Substitutions in an antibody Fv modelled against a Paracoccus multi-ubiquitin domain-containing protein

The target was a multi-ubiquitin domain-containing protein from Paracoccus, possibly a single domain of it.

Target sequence: MEEELKMREIGRINCEDIDHNPYMVVKLREAVSLTPMGGRRQQMDGGYEYRLSNGSPATPVGPGDKCFKVAGSGTIIQRKG

Starting Fv, with heavy (H:) and light (L:) chains each numbered sequentially: VH: EVQLVESGGGLVQPGGSLRLSCAASGFTVRNHEIHWVRQAPGKGLEWVGLILLKFDLIIYDPKFQDRATISADNSKNTAYLQMNSLRAEDTAVYYCARSENNHILYWGQGTLVTVSS VL: DIQMTQSPSSLSASVGDRVTITCRASRDILKMLNWYQQKPGKAPKVLIYYADRLGEGVPSRFSGSGSGTDYTLTISSLQPEDFATYYCLQEGGVYPTFGQGTKVEIK

Co-folded model of the target and the binder:
């Protein structure tokens, strides 16, 4: 039996700051796969994480996946399109 | 020179409403985070919310979300805080402030709101 | 939702004393913590941002340190103009929150 505890990339979001500098936000999902003895397999989705392509964390702010605050710099970036 | 000037404070009865203005000069309101912070007499600072107009982004402390509305009018270079259903505990000096380099740096002088019968 | 616990709530000190004020966050705020000074009747003034960066024009006797959940403001040699109330502000969460404040009074 293996328990899977790793983050999976499920999307990429092109973003810009107020000066139109480009950013790439990678959306990750923590997946926990539980395989009980002799029973039905159950997979549960974990929470979401966001990070820049350079690895820096990003915190979603406001509704949806539209705006983020970049850790360390505190820059607010917005999804293009 | 960056300046922010709050106005619209005064005496309001409980249950009333008030709209505060934050007139900005030396920068364009649309392009910056504008924060509202309040302080009851003899008490600490309390963050209320922010607007970043360019991104259509408004964030509130959940404590205020049902009674506060933050907006901005870029043509007047002015941000606003509307407070409804006012109570005595909403008596405070209300500041507007602007971030720079990812921290709140420029503050207005504050405007006093007194909620009293 | 990030809770800030600031301590002490007040302290008395003499000119020349070393003063230490702490803030603890309920979770990691990635050094996104600022320190503000406020004198009676005035708006707050930034001292330290990003945990340890000195604000422009701020005297070097002020310093900040910390990471993760625990942060400290230090005044190395208290001056008469430093008697004020000090606040931390976290910006690591979805919305900022202030600590309760620390009033520094003359002994």
């Amino acid at each position: 039996m293996e328990e899977e505890l790793k983050m999976r990339e499920i999307g990429r979001i092109n973003c810009e700051d107020i000066d139109h500098n480009p950013y790439m936000v990678v959306k990750l999902r923590e997946a926990v796969s539980l395989t009980p003895m002799g029973g039905r397999r159950q997979q549960m989705d974990g929470g979401y994480e966001y990070r820049l392509s350079n690895g820096s964390p990003a915190t979603p702010v406001g509704p949806g996946d539209k705006c983020f605050k970049v850790a360390g710099s505190g820059t607010i970036i917005q999804r293009k399109g | 020179e960056v300046q922010l000037v709050e106005s619209g404070g005064g005496l309001v009865q409980p249950g009333g409403s008030l709209r505060l203005s934050c007139a900005a000069s030396g920068f364009t309101v649309r392009n910056h985070e504008i924060h509202w912070v309040r302080q009851a007499p003899g008490k600490g600072l309390e963050w209320v919310g922010l607007i970043l107009l360019k991104f259509d982004l408004i964030i509130y402390d959940p404590k205020f979300q049902d009674r506060a509305t933050i907006s901005a009018d870029n043509s007047k270079n002015t941000a606003y805080l509307q407070m409804n259903s006012l109570r005595a505990e909403d008596t405070a000096v209300y500041y507007c402030a602007r971030s720079e380099n990812n921290h709140i740096l420029y503050w207005g002088q504050g405007t006093l709101v007194t909620v009293s019968s | 939702d990030i809770q800030m616990t600031q301590s002490p709530s007040s302290l008395s000190a003499s000119v020349g004393d070393r003063v230490t004020i702490t803030c603890r966050a309920s979770r990691d705020i990635l050094k996104m913590l600022n320190w503000y000074q406020q004198k009676p009747g005035k708006a707050p003034k930034v001292l330290i941002y990003y945990a340890d960066r000195l604000g422009e024009g701020v005297p070097s006797r002020f310093s900040g340190s910390g990471s993760g959940t625990d942060y400290t403001l230090t005044i190395s040699s208290l001056q008469p103009e430093d008697f004020a109330t000090y606040y931390c502000l976290q910006e690591g969460g979805v919305y900022p929150t202030f600590g309760q404040g620390t009033k520094v009074e003359i002994k």

All structures and binding effects described here were computed, and would need to be confirmed by experiment.

1. The substitution H:F55->G removed a CDR-H2 aromatic ring that lay against target D17, I18, C67, I76, I77 and Q78, at a position whose backbone hydrogen-bonded to Q78. The mutant was predicted to underperform the running best, here the starting design, by a wide margin. It could not be placed reliably on the target, probably because glycine left a largely hydrophobic patch uncovered and loosened the loop.

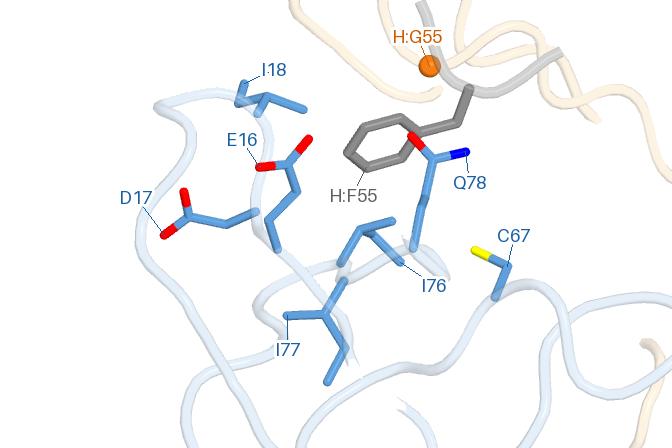
H:F55->G near target I18, C67, I76 and Q78, with old side chains in gray, new ones in orange and target residues in blue. Each close-up shows one of several predicted models, with close polar atoms joined by dashes; the text follows the consensus of the predictions, so the two can differ.

2. In CDR-L1, L:L30->A shortened a leucine that rested on target P57. Predicted binding stayed put. The alanine only grazed target G72, which suggested that the proline contact had contributed little.

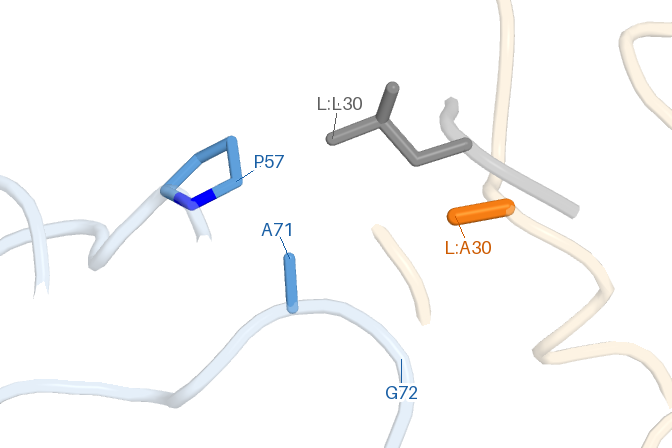
L:L30->A with target P57, A71 and G72.

3. L:G93->D placed an acid in CDR-L3, where glycine had made marginal contact with target K69. After this substitution, the binder was expected to bind as before. The aspartate formed no salt bridge and remained at the fringe of K69, while L:L30 lost target P57 and L:M32 lost K69. An opposite charge nearby was apparently not enough to help.

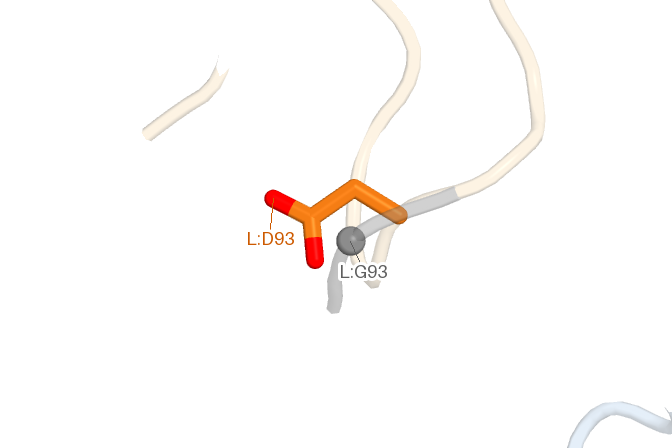
L:G93->D, with no target residue close enough to be drawn.

4. H:N102->Q lengthened a CDR-H3 amide that touched target S73, G74 and T75 and hydrogen-bonded to the S73 backbone. The binder bearing it performed like the running best in the predictions. Glutamine kept the packing but lost the hydrogen bond, so that bond seemed dispensable.

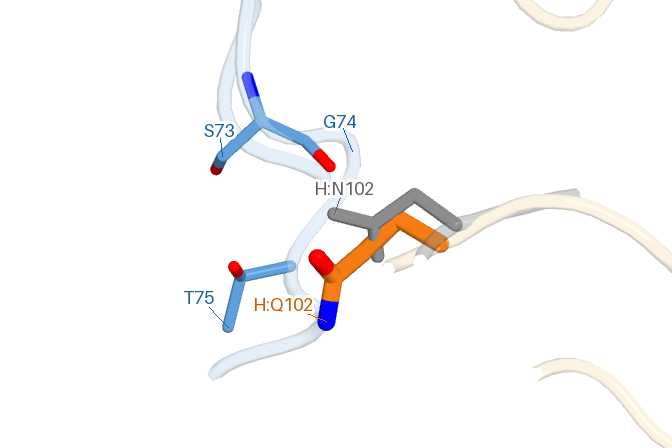
H:N102->Q with target S73, G74 and T75.

5. H:F55->V put a small branched hydrophobe in place of the ring that spanned target I18, C67, I76 and their neighbours. Computed binding went down sharply, and no dependable binding mode emerged. Hydrophobicity alone was evidently insufficient, and the patch probably required the reach and broad face of phenylalanine.

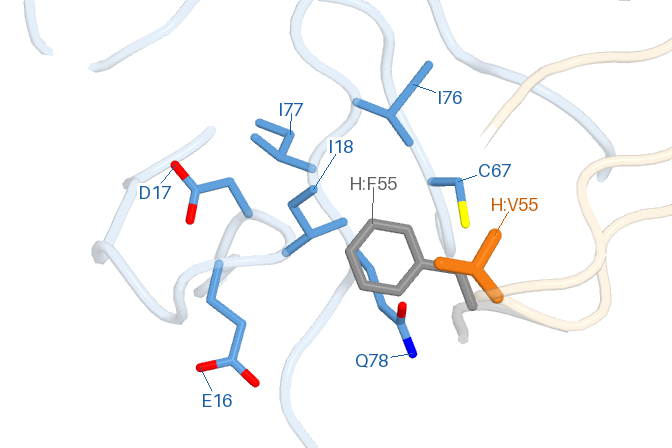
H:F55->V with target I18, C67, I76 and Q78.

6. H:L57->G removed a CDR-H2 leucine seated against target V61, C67 and I76. The resulting binder was predicted to bind far more loosely, and its position on the target became uncertain. Leucine shared C67 and I76 with H:F55, so its loss probably opened a gap in the same nonpolar cluster, although the flexibility of glycine may also have mattered.

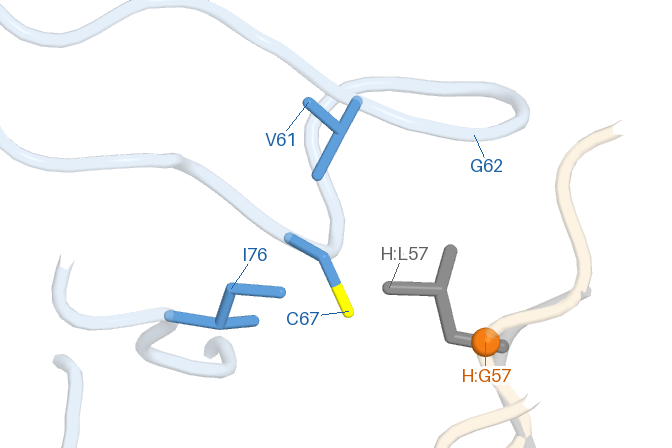
H:L57->G, laid onto the earlier design's pose, with target V61, G62, C67 and I76.

7. H:N102->R introduced a long cation where asparagine had lain along target S73 to T75 and bonded to the S73 backbone. The mutant's modelled performance matched that of the running best. Arginine retained only a contact with S73, without the hydrogen bond. Together with the glutamine result, this pointed to a tolerant position.

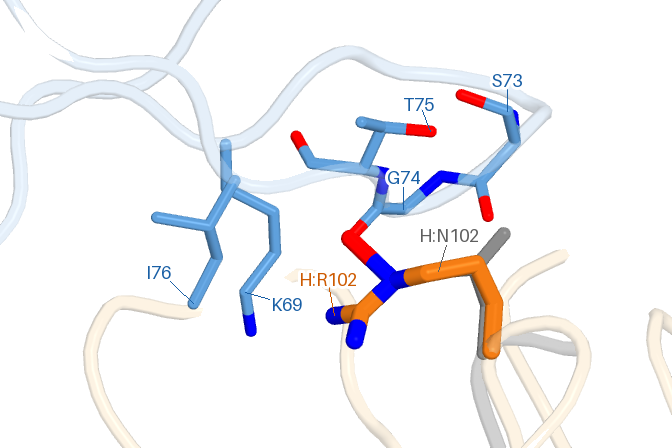
H:N102->R with target K69, S73, G74, T75 and I76.

8. L:E91->Q neutralized a CDR-L3 glutamate whose contact with target K69 was a backbone hydrogen bond. Predicted binding went up, and the mutant became the running best. The backbone bond persisted, H:N31 gained contact with target I18, and H:N102 lost its bond to target S73. These shifts did not clearly explain the gain. The glutamate had formed no salt bridge, and an amide may have been less costly to shield from water.

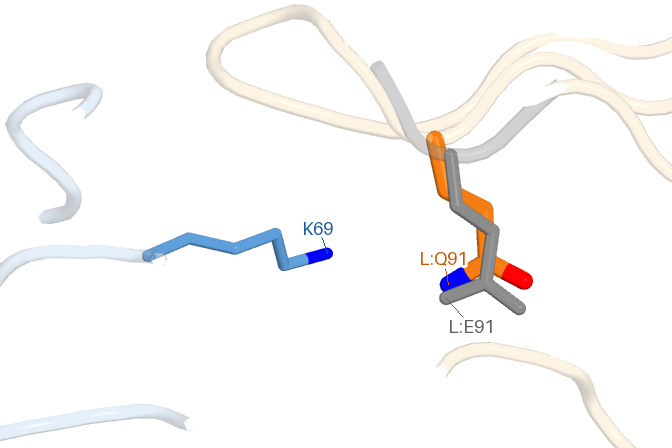
L:E91->Q with target K69.

9. L:M32->R replaced a CDR-L1 methionine that leaned on target K69 and A71. With this substitution the binder was expected to bind more tightly, and it was carried forward along with L:Q91. Arginine lay along target G72, S73 and G74, despite bringing a like charge close to K69. H:N102 now hydrogen-bonded to target T75 and the S73 backbone, and L:L30 moved from target P57 to A71, while H:N31 and L:Y50 lost target I18 and G72, respectively. A long polar side chain plausibly suited this glycine-rich stretch, which offers mostly backbone, well enough to offset the repulsion.

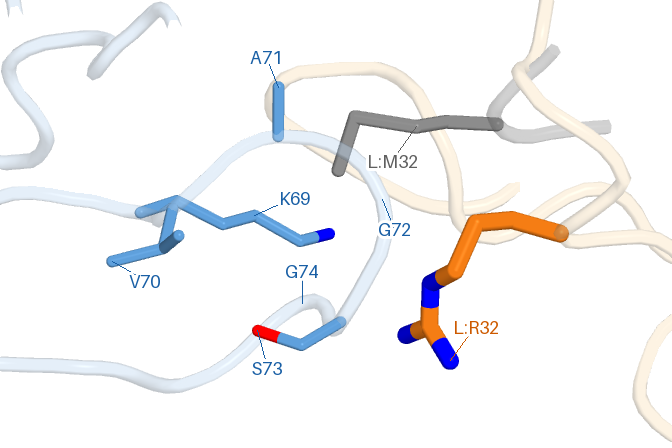
L:M32->R with target K69, A71, G72, S73 and G74.

10. H:K54->D reversed the charge of a CDR-H2 residue that touched target I18. The mutant was computed to perform like the running best and was not retained. Aspartate still touched I18, and H:N31 replaced H:L52 against that residue. H:F55 regained target C67 and switched its backbone bond from target Q78 to K66. Charge seemed to matter little beside the nonpolar isoleucine.

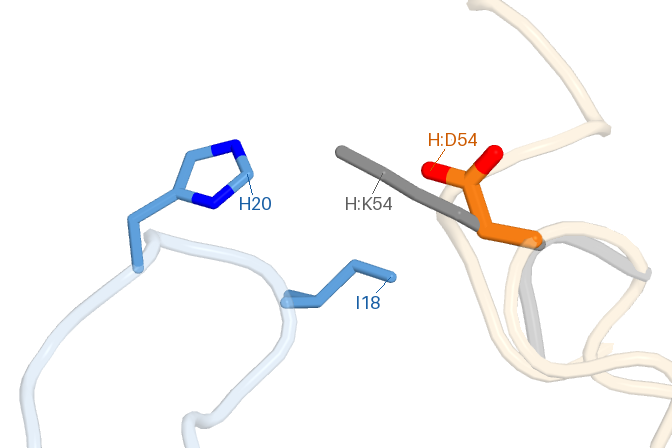
H:K54->D with target I18 and H20.

11. L:R32->F exchanged the arginine that ran along target G72 to G74, close to K69, for an uncharged ring. Modelled binding fell steeply. Phenylalanine touched the same three residues, and H:F55 regained target C67, but H:N102 lost both hydrogen bonds and L:L30 lost target G72. Since arginine had fared better than both methionine and phenylalanine, the likely explanation was that this stretch favored a flexible hydrogen-bond donor over nonpolar bulk.

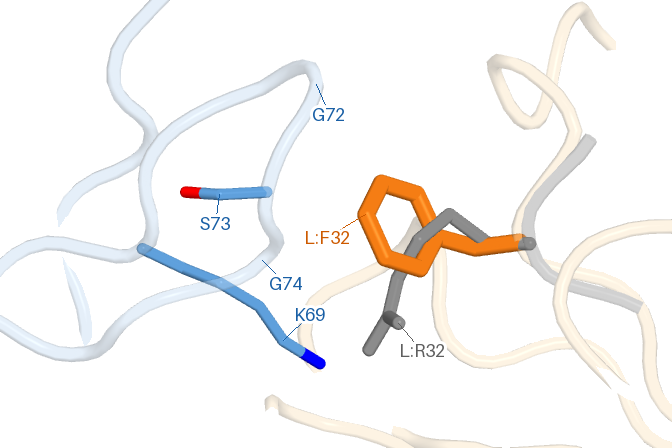
L:R32->F with target K69, G72, S73 and G74.

12. H:I58->T altered a CDR-H2 residue that made no persistent contact with the target. The binder was predicted to bind more tightly afterwards, and it became the running best. Threonine made no persistent contact either, so the contacts did not account for the result. An indirect effect on the flanking interface residues, H:L57 and H:I59, was conceivable.

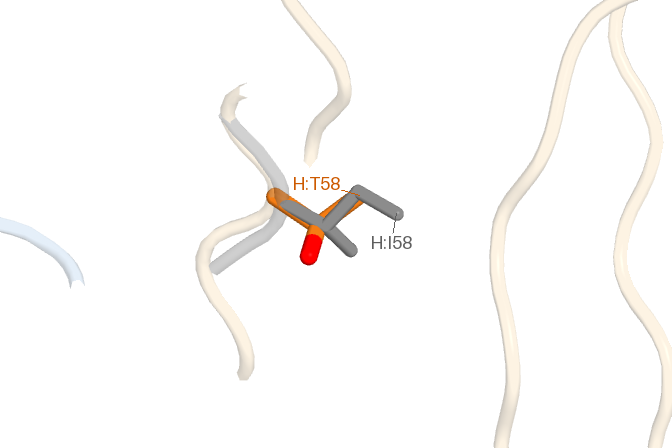
H:I58->T, with no target residue close enough to be drawn.

13. H:N31->W enlarged a CDR-H1 residue that only brushed target I18. The binder bearing it was predicted to perform on a par with the running best and was set aside. Tryptophan settled against I18, but H:K54 lost the hydrogen bond it had been making to the I18 backbone. The two changes may have cancelled, or both may have been minor.

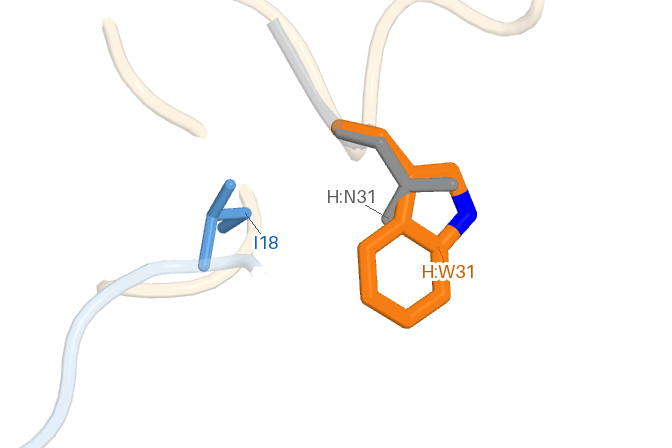
H:N31->W with target I18.

14. H:F55->Q put a polar side chain in place of the ring, which at this stage covered target D17, I18 and I76 to Q78. Computed binding dropped markedly. Glutamine still touched I18 and Q78, kept the backbone bond to Q78 and added a bond to the I76 backbone. However, H:E33, H:L52 and H:L57 lost contact with target I76, I18 and V61, respectively. As with glycine and valine, the likely deficit was the large nonpolar face, which an extra hydrogen bond did not replace.

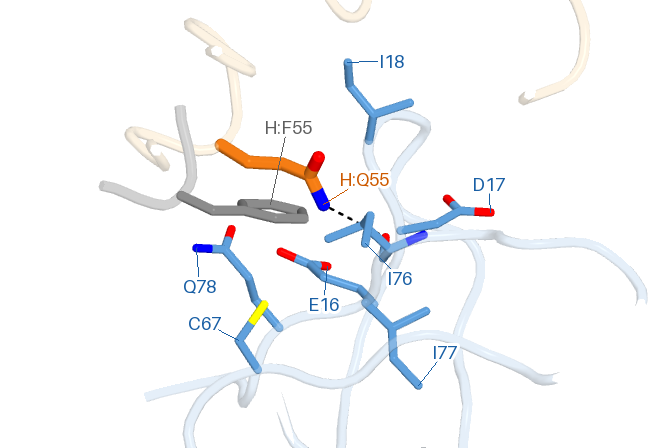
H:F55->Q with target D17, I18, I76, I77 and Q78.

15. H:L53->H changed a CDR-H2 leucine that had no lasting contact with the target. Binding was expected to remain as before, and the substitution was not kept. Histidine also stayed clear of the target, which probably explained the tolerance, although H:K54 lost its bond to the target I18 backbone.

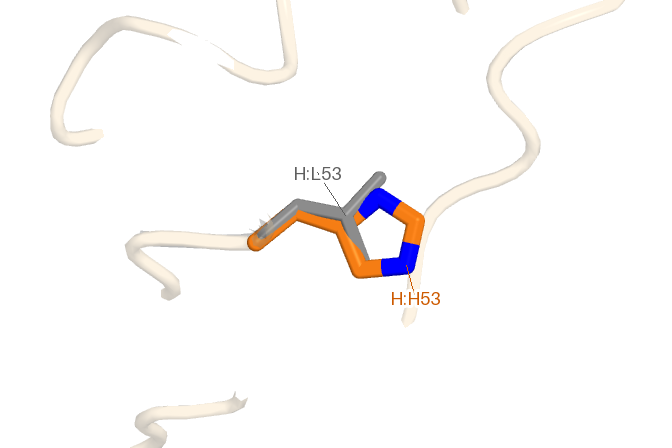
H:L53->H, with no target residue close enough to be drawn.

The best design overall was mutant 12, which combined L:E91->Q, L:M32->R and H:I58->T. It was predicted to bind far better than the starting Fv, with a confidently modelled interface.

Its sequence was: VH: EVQLVESGGGLVQPGGSLRLSCAASGFTVRNHEIHWVRQAPGKGLEWVGLILLKFDLTIYDPKFQDRATISADNSKNTAYLQMNSLRAEDTAVYYCARSENNHILYWGQGTLVTVSS VL: DIQMTQSPSSLSASVGDRVTITCRASRDILKRLNWYQQKPGKAPKVLIYYADRLGEGVPSRFSGSGSGTDYTLTISSLQPEDFATYYCLQQGGVYPTFGQGTKVEIK

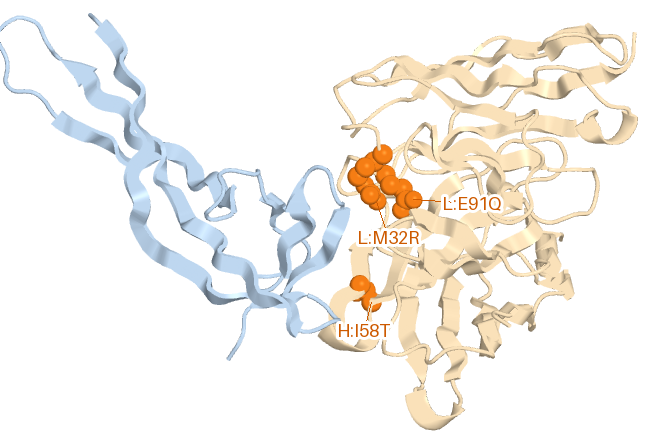
The final complex, with the target in pale blue, the binder in pale orange and the side chains that differ from the start as orange spheres.

Taken together, the predictions favored a hydrophobic CDR-H2 over the target patch formed by I18, V61, C67 and I76. They called for a large aromatic ring at H:55 and a substantial aliphatic side chain at H:57, with H:L52, H:I59 and H:E33 making additional contacts whose importance was not tested. Beside the target's G72 to G74 stretch they favored arginine at L:32, which in the best design also hydrogen-bonded to the S73 backbone. Target K69 was held by backbone bonds involving L:Q91 and L:G93, with a neutral amide preferred to an acid at L:91. Threonine was preferred to isoleucine at H:58 for unclear reasons, while H:31, H:53, H:54, H:102, L:30 and L:93 tolerated the substitutions tried without benefit. The predictions argued against a small or polar residue at H:55, glycine at H:57 and a nonpolar ring at L:32, and gave no support to choosing residues merely to complement the charge of target K69.